# Reading an antibody interface, residue by residue

The target is a cyclophilin TM1367-like domain-containing protein from Halobacteria.

Target sequence: MSDLRVTVADRDLEAEWTDDAPETRAALEAALPVAGEATRWGDELYFDLELDAPLENAREAVPEGAIAYWPAGGKLCLFWGPTPASEDGEPRAAAPVTVVGRVTDTEPLDELDGEARVRLENDRQ

Starting antibody Fv, with VH and VL each numbered sequentially: VH: EVQLVESGGGLVKPGGSLRLSCAASGFTVSSNYMHWVRQTPEKRLEWVATIDVIGNATYFPDSVKGRFTISRDNAKNSLYLQMNSLRAEDTAVYYCARAVRLDEDIHLKVIAVWGQGTTVTVSS VL: DIVMTQTPLSLSVTPGQPASISCKSSQRVDEYFLFISLNWYLQKPGQSPQLLIYYASNRASGVPDRFSGSGSGTDFTLKISRVEAEDVGVYYCMQRDNYFYTFGGGTKVEIK

Computed backbone of the complex, before any changes:
Amino acid sequence: MSDLRVTVADRDLEAEWTDDAPETRAALEAALPVAGEATRWGDELYFDLELDAPLENAREAVPEGAIAYWPAGGKLCLFWGPTPASEDGEPRAAAPVTVVGRVTDTEPLDELDGEARVRLENDRQ
Amino acid sequence: EVQLVESGGGLVKPGGSLRLSCAASGFTVSSNYMHWVRQTPEKRLEWVATIDVIGNATYFPDSVKGRFTISRDNAKNSLYLQMNSLRAEDTAVYYCARAVRLDEDIHLKVIAVWGQGTTVTVSS
Amino acid sequence: DIVMTQTPLSLSVTPGQPASISCKSSQRVDEYFLFISLNWYLQKPGQSPQLLIYYASNRASGVPDRFSGSGSGTDFTLKISRVEAEDVGVYYCMQRDNYFYTFGGGTKVEIK
Repeated sequence: MSDLRVTVADRDLEAEWTDDAPETRAALEAALPVAGEATRWGDELYFDLELDAPLENAREAVPEGAIAYWPAGGKLCLFWGPTPASEDGEPRAAAPVTVVGRVTDTEPLDELDGEARVRLENDRQ
Repeated sequence: EVQLVESGGGLVKPGGSLRLSCAASGFTVSSNYMHWVRQTPEKRLEWVATIDVIGNATYFPDSVKGRFTISRDNAKNSLYLQMNSLRAEDTAVYYCARAVRLDEDIHLKVIAVWGQGTTVTVSS
Repeated sequence: DIVMTQTPLSLSVTPGQPASISCKSSQRVDEYFLFISLNWYLQKPGQSPQLLIYYASNRASGVPDRFSGSGSGTDFTLKISRVEAEDVGVYYCMQRDNYFYTFGGGTKVEIK
């Protein structure tokens, strides 16, 4: 049982919340379920989502599987590998983002081609 | 001073091969996305290759994919373009180029540093 | 495949007069985190291309404020408020789609 189910096209992924973004987590969790037609940028997908949340412990380099929010542009992001912003092959956003969760196994995304619909929903309930 | 100096251009017959070199100074090739861009006799610019910072991921347009290979030699601080099965339409001035970060707050890199170019002519 | 179409193909401009160059993309230009992946380059006679405008509207270091870029989606414009003799050359737009790049066909600017 995971905290979140993340569906990317026809793939279901398990994810967990982090502890270091409480305001962003609260805002996102209250908005669930959320979905969008995500734009592909390297090994990242992102879509528009308006949350009332600040930057929290924000960083550019993020862990593999990061679920992150960019408040200035209202983007929810999913990373699983290098992006065009990467410097050492690490997942990296072009600006600091709040990491709020993490997909535990990103292997199903390795073969993903192009853009996809992304959906996040509570999985504990 | 950041510089990129291309070499290895010349005249080659269709079906032939040629290896271009790009010597870099003022920065480390291994830490940068590096590119090859060519300019045709008609003055069209065409991107032809990118190598990532890890050195294992490479990207090419369909027009050269499978015929061109991009690589680097970190000890020599140099970038290479291996061109095989050359065609008349590959005739161009070939530029080595570096993407740079232009804003302290944004990690988007823009192709901004270009070498002087080296001329490749593919003709019978 | 993305096609970038520049118009006009050439301009002949009296010094001090404005110039405007259009770049149209066959599909929406990528806009990562509101940063539009559309750049402009100038190639002066006998020189390599040089970056002029990045992210559609930002001037590169050392570029005079008579140059301005604008646009979004598929339609982009480069304007020179008062053309000077040193502005002669070929202007190119370029878009980025992830790791793939496409240049426009170029616009030659000359002084008459």

Every structure and outcome here is a computed view of the interface, and none is a laboratory measurement.

## CDR-L1 and CDR-H3 around target Trp41

Problem: VL Tyr32 lies against target Trp41, Glu44, Tyr46 and Ala94, hydrogen bonding to Glu44. What does Y32L do?

Solution: The edit is predicted to be harmless, but is not kept. Leucine contacts target Trp41, Tyr46 and Trp70. The Glu44 bond and some VL Phe33 packing disappear, perhaps offset by a new bond from VL Tyr99 to the target Thr83 backbone.

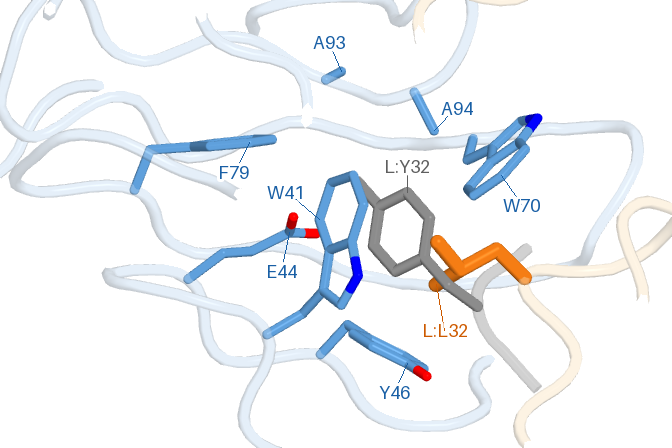
VL Y32L, old side chain gray and new orange, with target residues including Trp41, Glu44 and Tyr46 in blue. Each close-up shows one of several predicted models, with close polar atoms joined by dashes; a bond that most other predictions lack is treated as absent in the text.

Problem: VH Leu108 rests on target Trp41 and Ala94. How does L108F fare?

Solution: It comes out level in the prediction, and leucine stays. Phenylalanine keeps only the Trp41 contact, so extra bulk seems to add little.

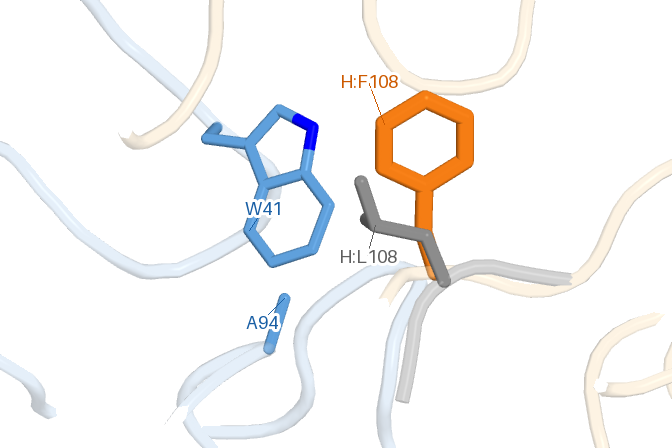
VH L108F beside target Trp41 and Ala94.

## CDR-L3 and CDR-H1 around target Pro84

Problem: VL Tyr99 contacts target Gly42 and Pro84. What follows from Y99N?

Solution: A predicted loss. The mutant cannot be placed reliably on the target, but asparagine plausibly lacks the surface to cover these loop residues.

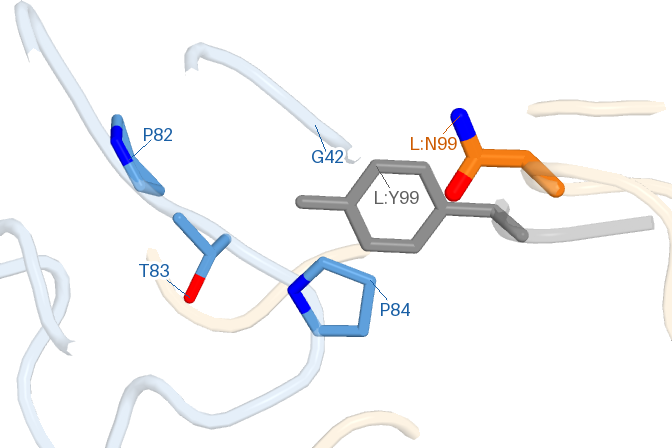
VL Y99N near target Gly42, Thr83 and Pro84.

Problem: VH Tyr33 hydrogen bonds to the target Thr83 backbone. What happens with Y33L?

Solution: The calculation disfavors it. No dependable pose emerges, and since leucine removes both ring and hydroxyl, this mutant alone cannot separate their roles.

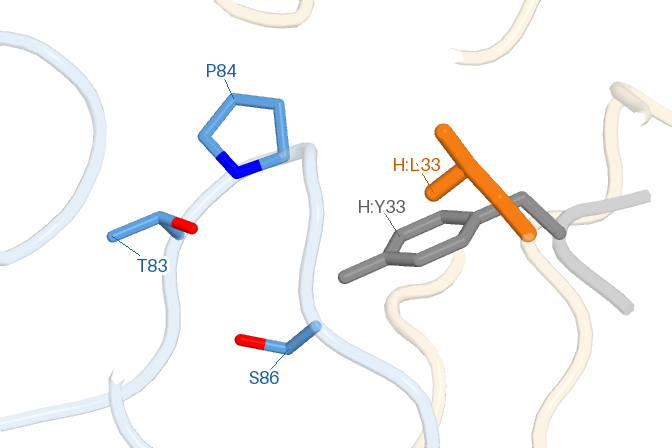
VH Y33L near target Thr83, Pro84 and Ser86.

Problem: What about VH Y33F, which removes only the hydroxyl that bonds to target Thr83?

Solution: The prediction is about even, and tyrosine stays. Phenylalanine merely grazes target Pro84 and Ser86. Set beside leucine, it suggests that the aromatic ring matters more than this hydrogen bond.

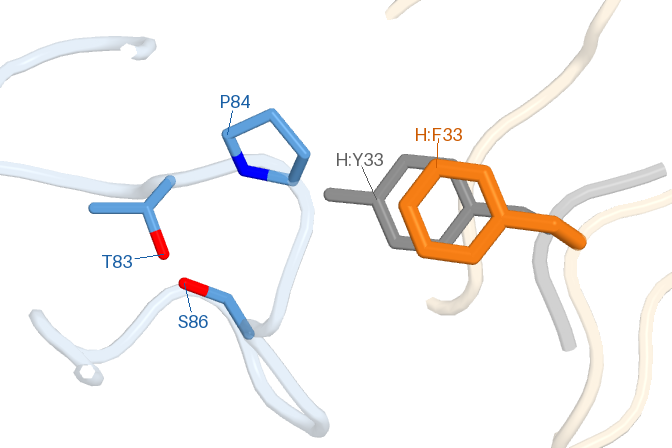
VH Y33F near target Thr83, Pro84 and Ser86.

## CDR-L1 at target Trp70

Problem: VL Leu34 leans on target Trp70. How does L34K compare?

Solution: It is predicted to diminish binding. Its pose is uncertain, though a charged side chain is probably a poorer neighbor for this hydrophobic surface.

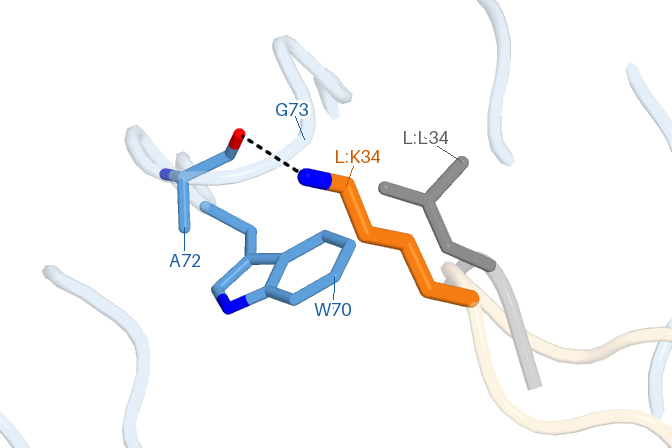
VL L34K near target Trp70, Ala72 and Gly73.

## CDR-H2 and the target's acidic loop

Problem: VH Ile54 touches target Gly89. What comes of I54G, which removes the side chain?

Solution: A predicted gain, making this the best design so far. The VH Gly54 backbone bonds to that of target Glu87, VH Asn56 bonds to target Asp88, and VH Tyr33 switches its backbone partner from target Thr83 to Ser86. Glycine may let the loops fit more closely, outweighing the loss of VL Leu34 packing and of a salt bridge between VH Arg101 and target Glu60.

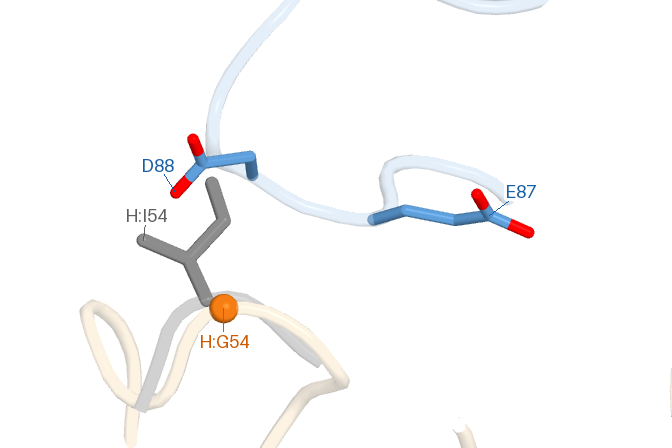
VH I54G near target Glu87 and Asp88, with the old binder laid onto the new pose.

Problem: With I54G in place, VH Val53 sits against target Glu87. What does V53P do?

Solution: The mutant comes out ahead in the prediction and is carried forward. Proline touches the same residue, so contacts do not explain the gain. Its ring may hold the loop in a suitable shape.

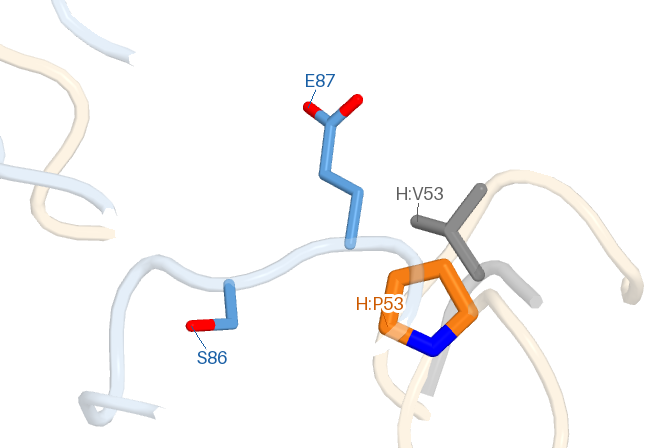
VH V53P beside target Ser86 and Glu87.

## The VL loops across the target's strands and Pro84

Problem: VL Phe33, in CDR-L1, nestles among target Trp70, Lys75, Cys77 and Val97. How does F33V fare?

Solution: It falls behind in the prediction. Valine makes no lasting target contact, probably because it is too short to reach this largely nonpolar patch.

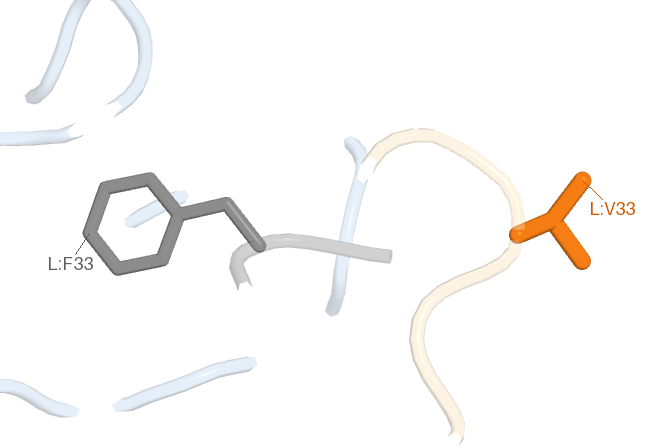
VL F33V, with the old binder laid onto the new pose and no target residue close enough to draw.

Problem: In the best design so far, VL Arg96 of CDR-L3 bonds to the target Pro84 backbone. What is the effect of R96S?

Solution: The edit is predicted to be harmful. Serine has no consistent partner, and VL Tyr99 loses a bond to the target Thr83 backbone. Arginine's reach likely helps secure this loop.

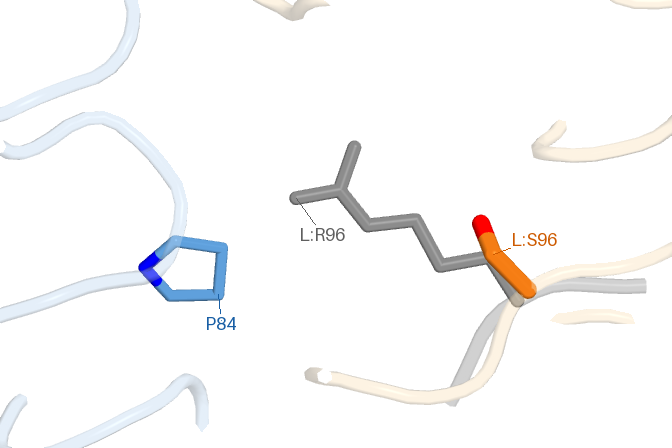
VL R96S beside target Pro84.

Problem: VL Asp30, in CDR-L1, only brushes target Thr39, Trp41 and Tyr46. What does D30L bring?

Solution: The calculation favors it, and it joins the two VH edits. Leucine also touches lightly, now reaching target Arg40 too, but its neighbors engage more. The VL Glu31 backbone bonds to target Tyr46, VL Tyr32 bonds to the target Ala94 backbone, and VL Phe33 meets target Tyr46. Replacing a charge near this aromatic surface may seat the loop better, although VH Lys109 loses a salt bridge to target Glu87.

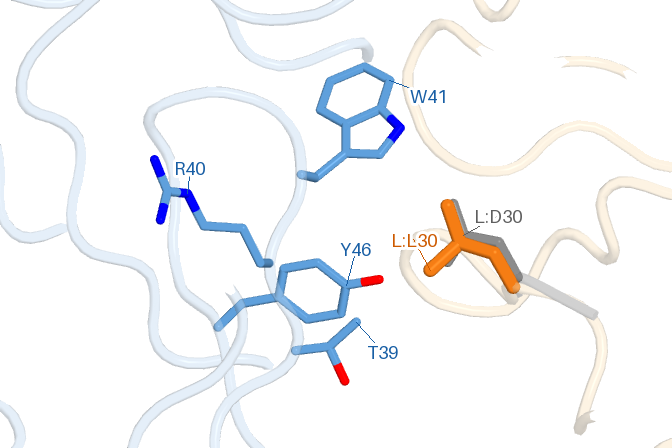
VL D30L near target Thr39, Arg40, Trp41 and Tyr46.

Problem: VL Phe33 now contacts target Tyr46, Trp70, Lys75, Cys77 and Val97. What happens with F33G?

Solution: Binding is predicted to diminish. Glycine only skims target Trp70 and Lys75. VH Ile106 and VL Tyr32 pick up contact with Trp70, but apparently cannot replace the missing ring.

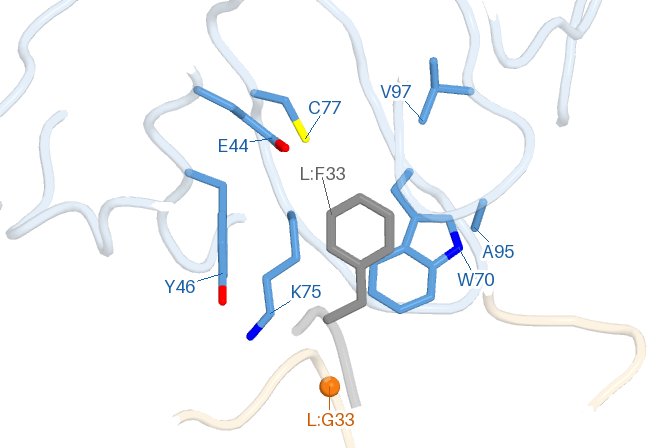
VL F33G with target residues including Tyr46, Trp70, Lys75, Cys77 and Val97.

## The VH loops at target Ser86 and Glu87

Problem: VH Pro53 rests on target Glu87. With VL D30L present, how does P53V compare?

Solution: The calculation disfavors the reversal. Valine still touches Glu87, but VH Gly54, VH Tyr33 and VL Tyr32 lose their bonds to the target backbone at Glu87, Pro84 and Ala94, respectively. This fits the idea that proline positions its neighbors.

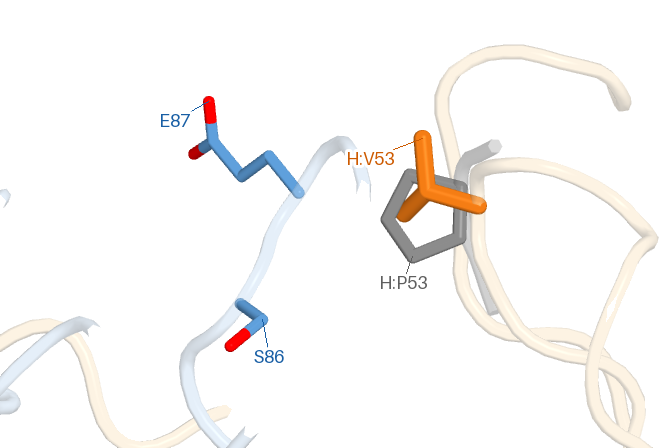
VH P53V beside target Ser86 and Glu87.

Problem: VH Tyr33 now lies against target Ser86 and bonds to the target backbone there and at Pro84. What does Y33V do?

Solution: The result is a predicted loss. Valine makes no sustained contact, and VL Tyr32 loses its bond to target Ala94. As with leucine, an aliphatic side chain seems a poor substitute for the ring.

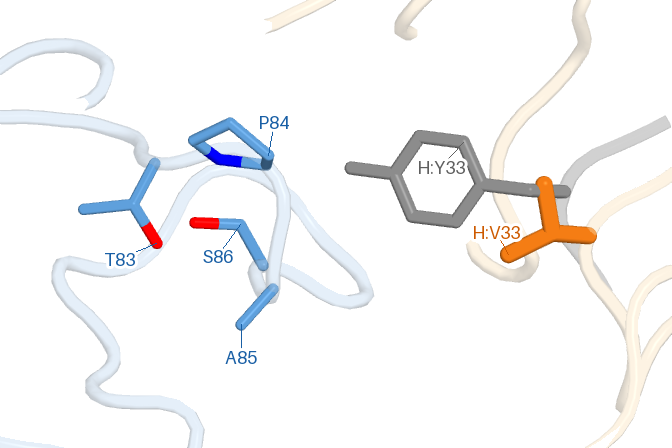
VH Y33V beside target Thr83, Pro84, Ala85 and Ser86.

## CDR-L1 near target Trp70 and Gly73

Problem: In the best design so far, VL Leu34 again touches target Trp70. How does L34F fare?

Solution: It comes out behind in the prediction. Phenylalanine contacts both target Trp70 and Gly73, yet the bond from VL Tyr32 to target Ala94 disappears. The larger ring may nudge the loop out of position.

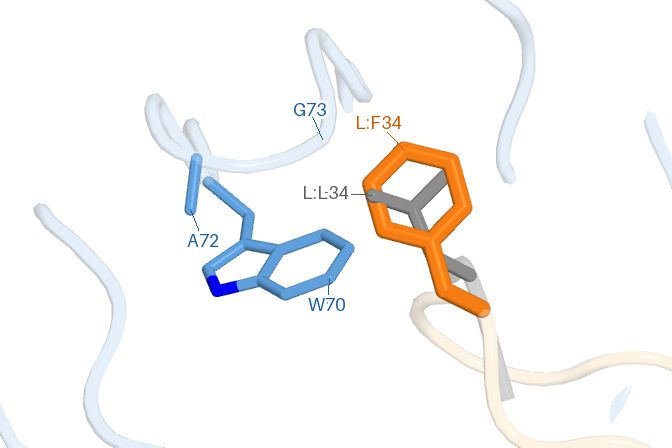
VL L34F near target Trp70, Ala72 and Gly73.

## The whole interface

The best design overall is VH V53P + VH I54G + VL D30L. It comes out far ahead of the start in the prediction, with a confidently modelled interface.

Final sequence: VH: EVQLVESGGGLVKPGGSLRLSCAASGFTVSSNYMHWVRQTPEKRLEWVATIDPGGNATYFPDSVKGRFTISRDNAKNSLYLQMNSLRAEDTAVYYCARAVRLDEDIHLKVIAVWGQGTTVTVSS VL: DIVMTQTPLSLSVTPGQPASISCKSSQRVLEYFLFISLNWYLQKPGQSPQLLIYYASNRASGVPDRFSGSGSGTDFTLKISRVEAEDVGVYYCMQRDNYFYTFGGGTKVEIK

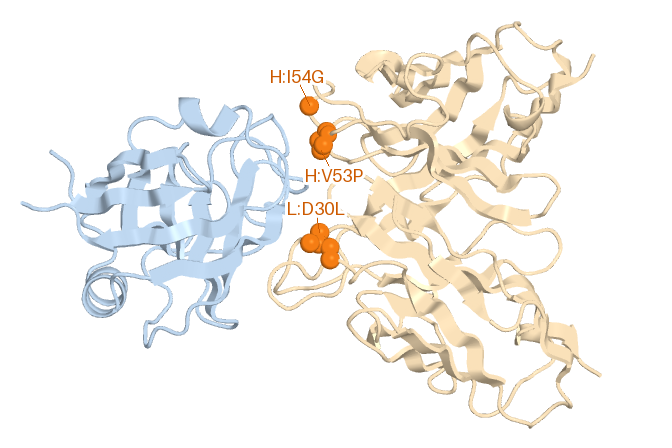
The final complex, target pale blue and binder pale orange, with side chains that differ from the start as orange spheres.

On the target's strands, the predictions favor hydrophobic cover from CDR-L1. Phenylalanine at VL 33 spans target Tyr46, Trp70, Lys75, Cys77 and Val97, while leucine is preferred to aspartate at VL 30 and to lysine or phenylalanine at VL 34. VL 32 and VH 108, both against target Trp41, accept either leucine or the aromatic residue tried. VH His107 and VL Asn98 add modelled hydrogen bonds, though neither is varied.

Along the target loop from Thr83 to Asp88, the predictions favor a close fit to the backbone. That calls for an aromatic ring at VH 33, proline and glycine at VH 53 and 54, a long hydrogen bond donor like arginine at VL 96, and tyrosine at VL 99. They argue against shrinking VH 33, VL 33, VL 96 or VL 99, against a bulky isoleucine at VH 54, and against adding positive charge or bulk at VL 34.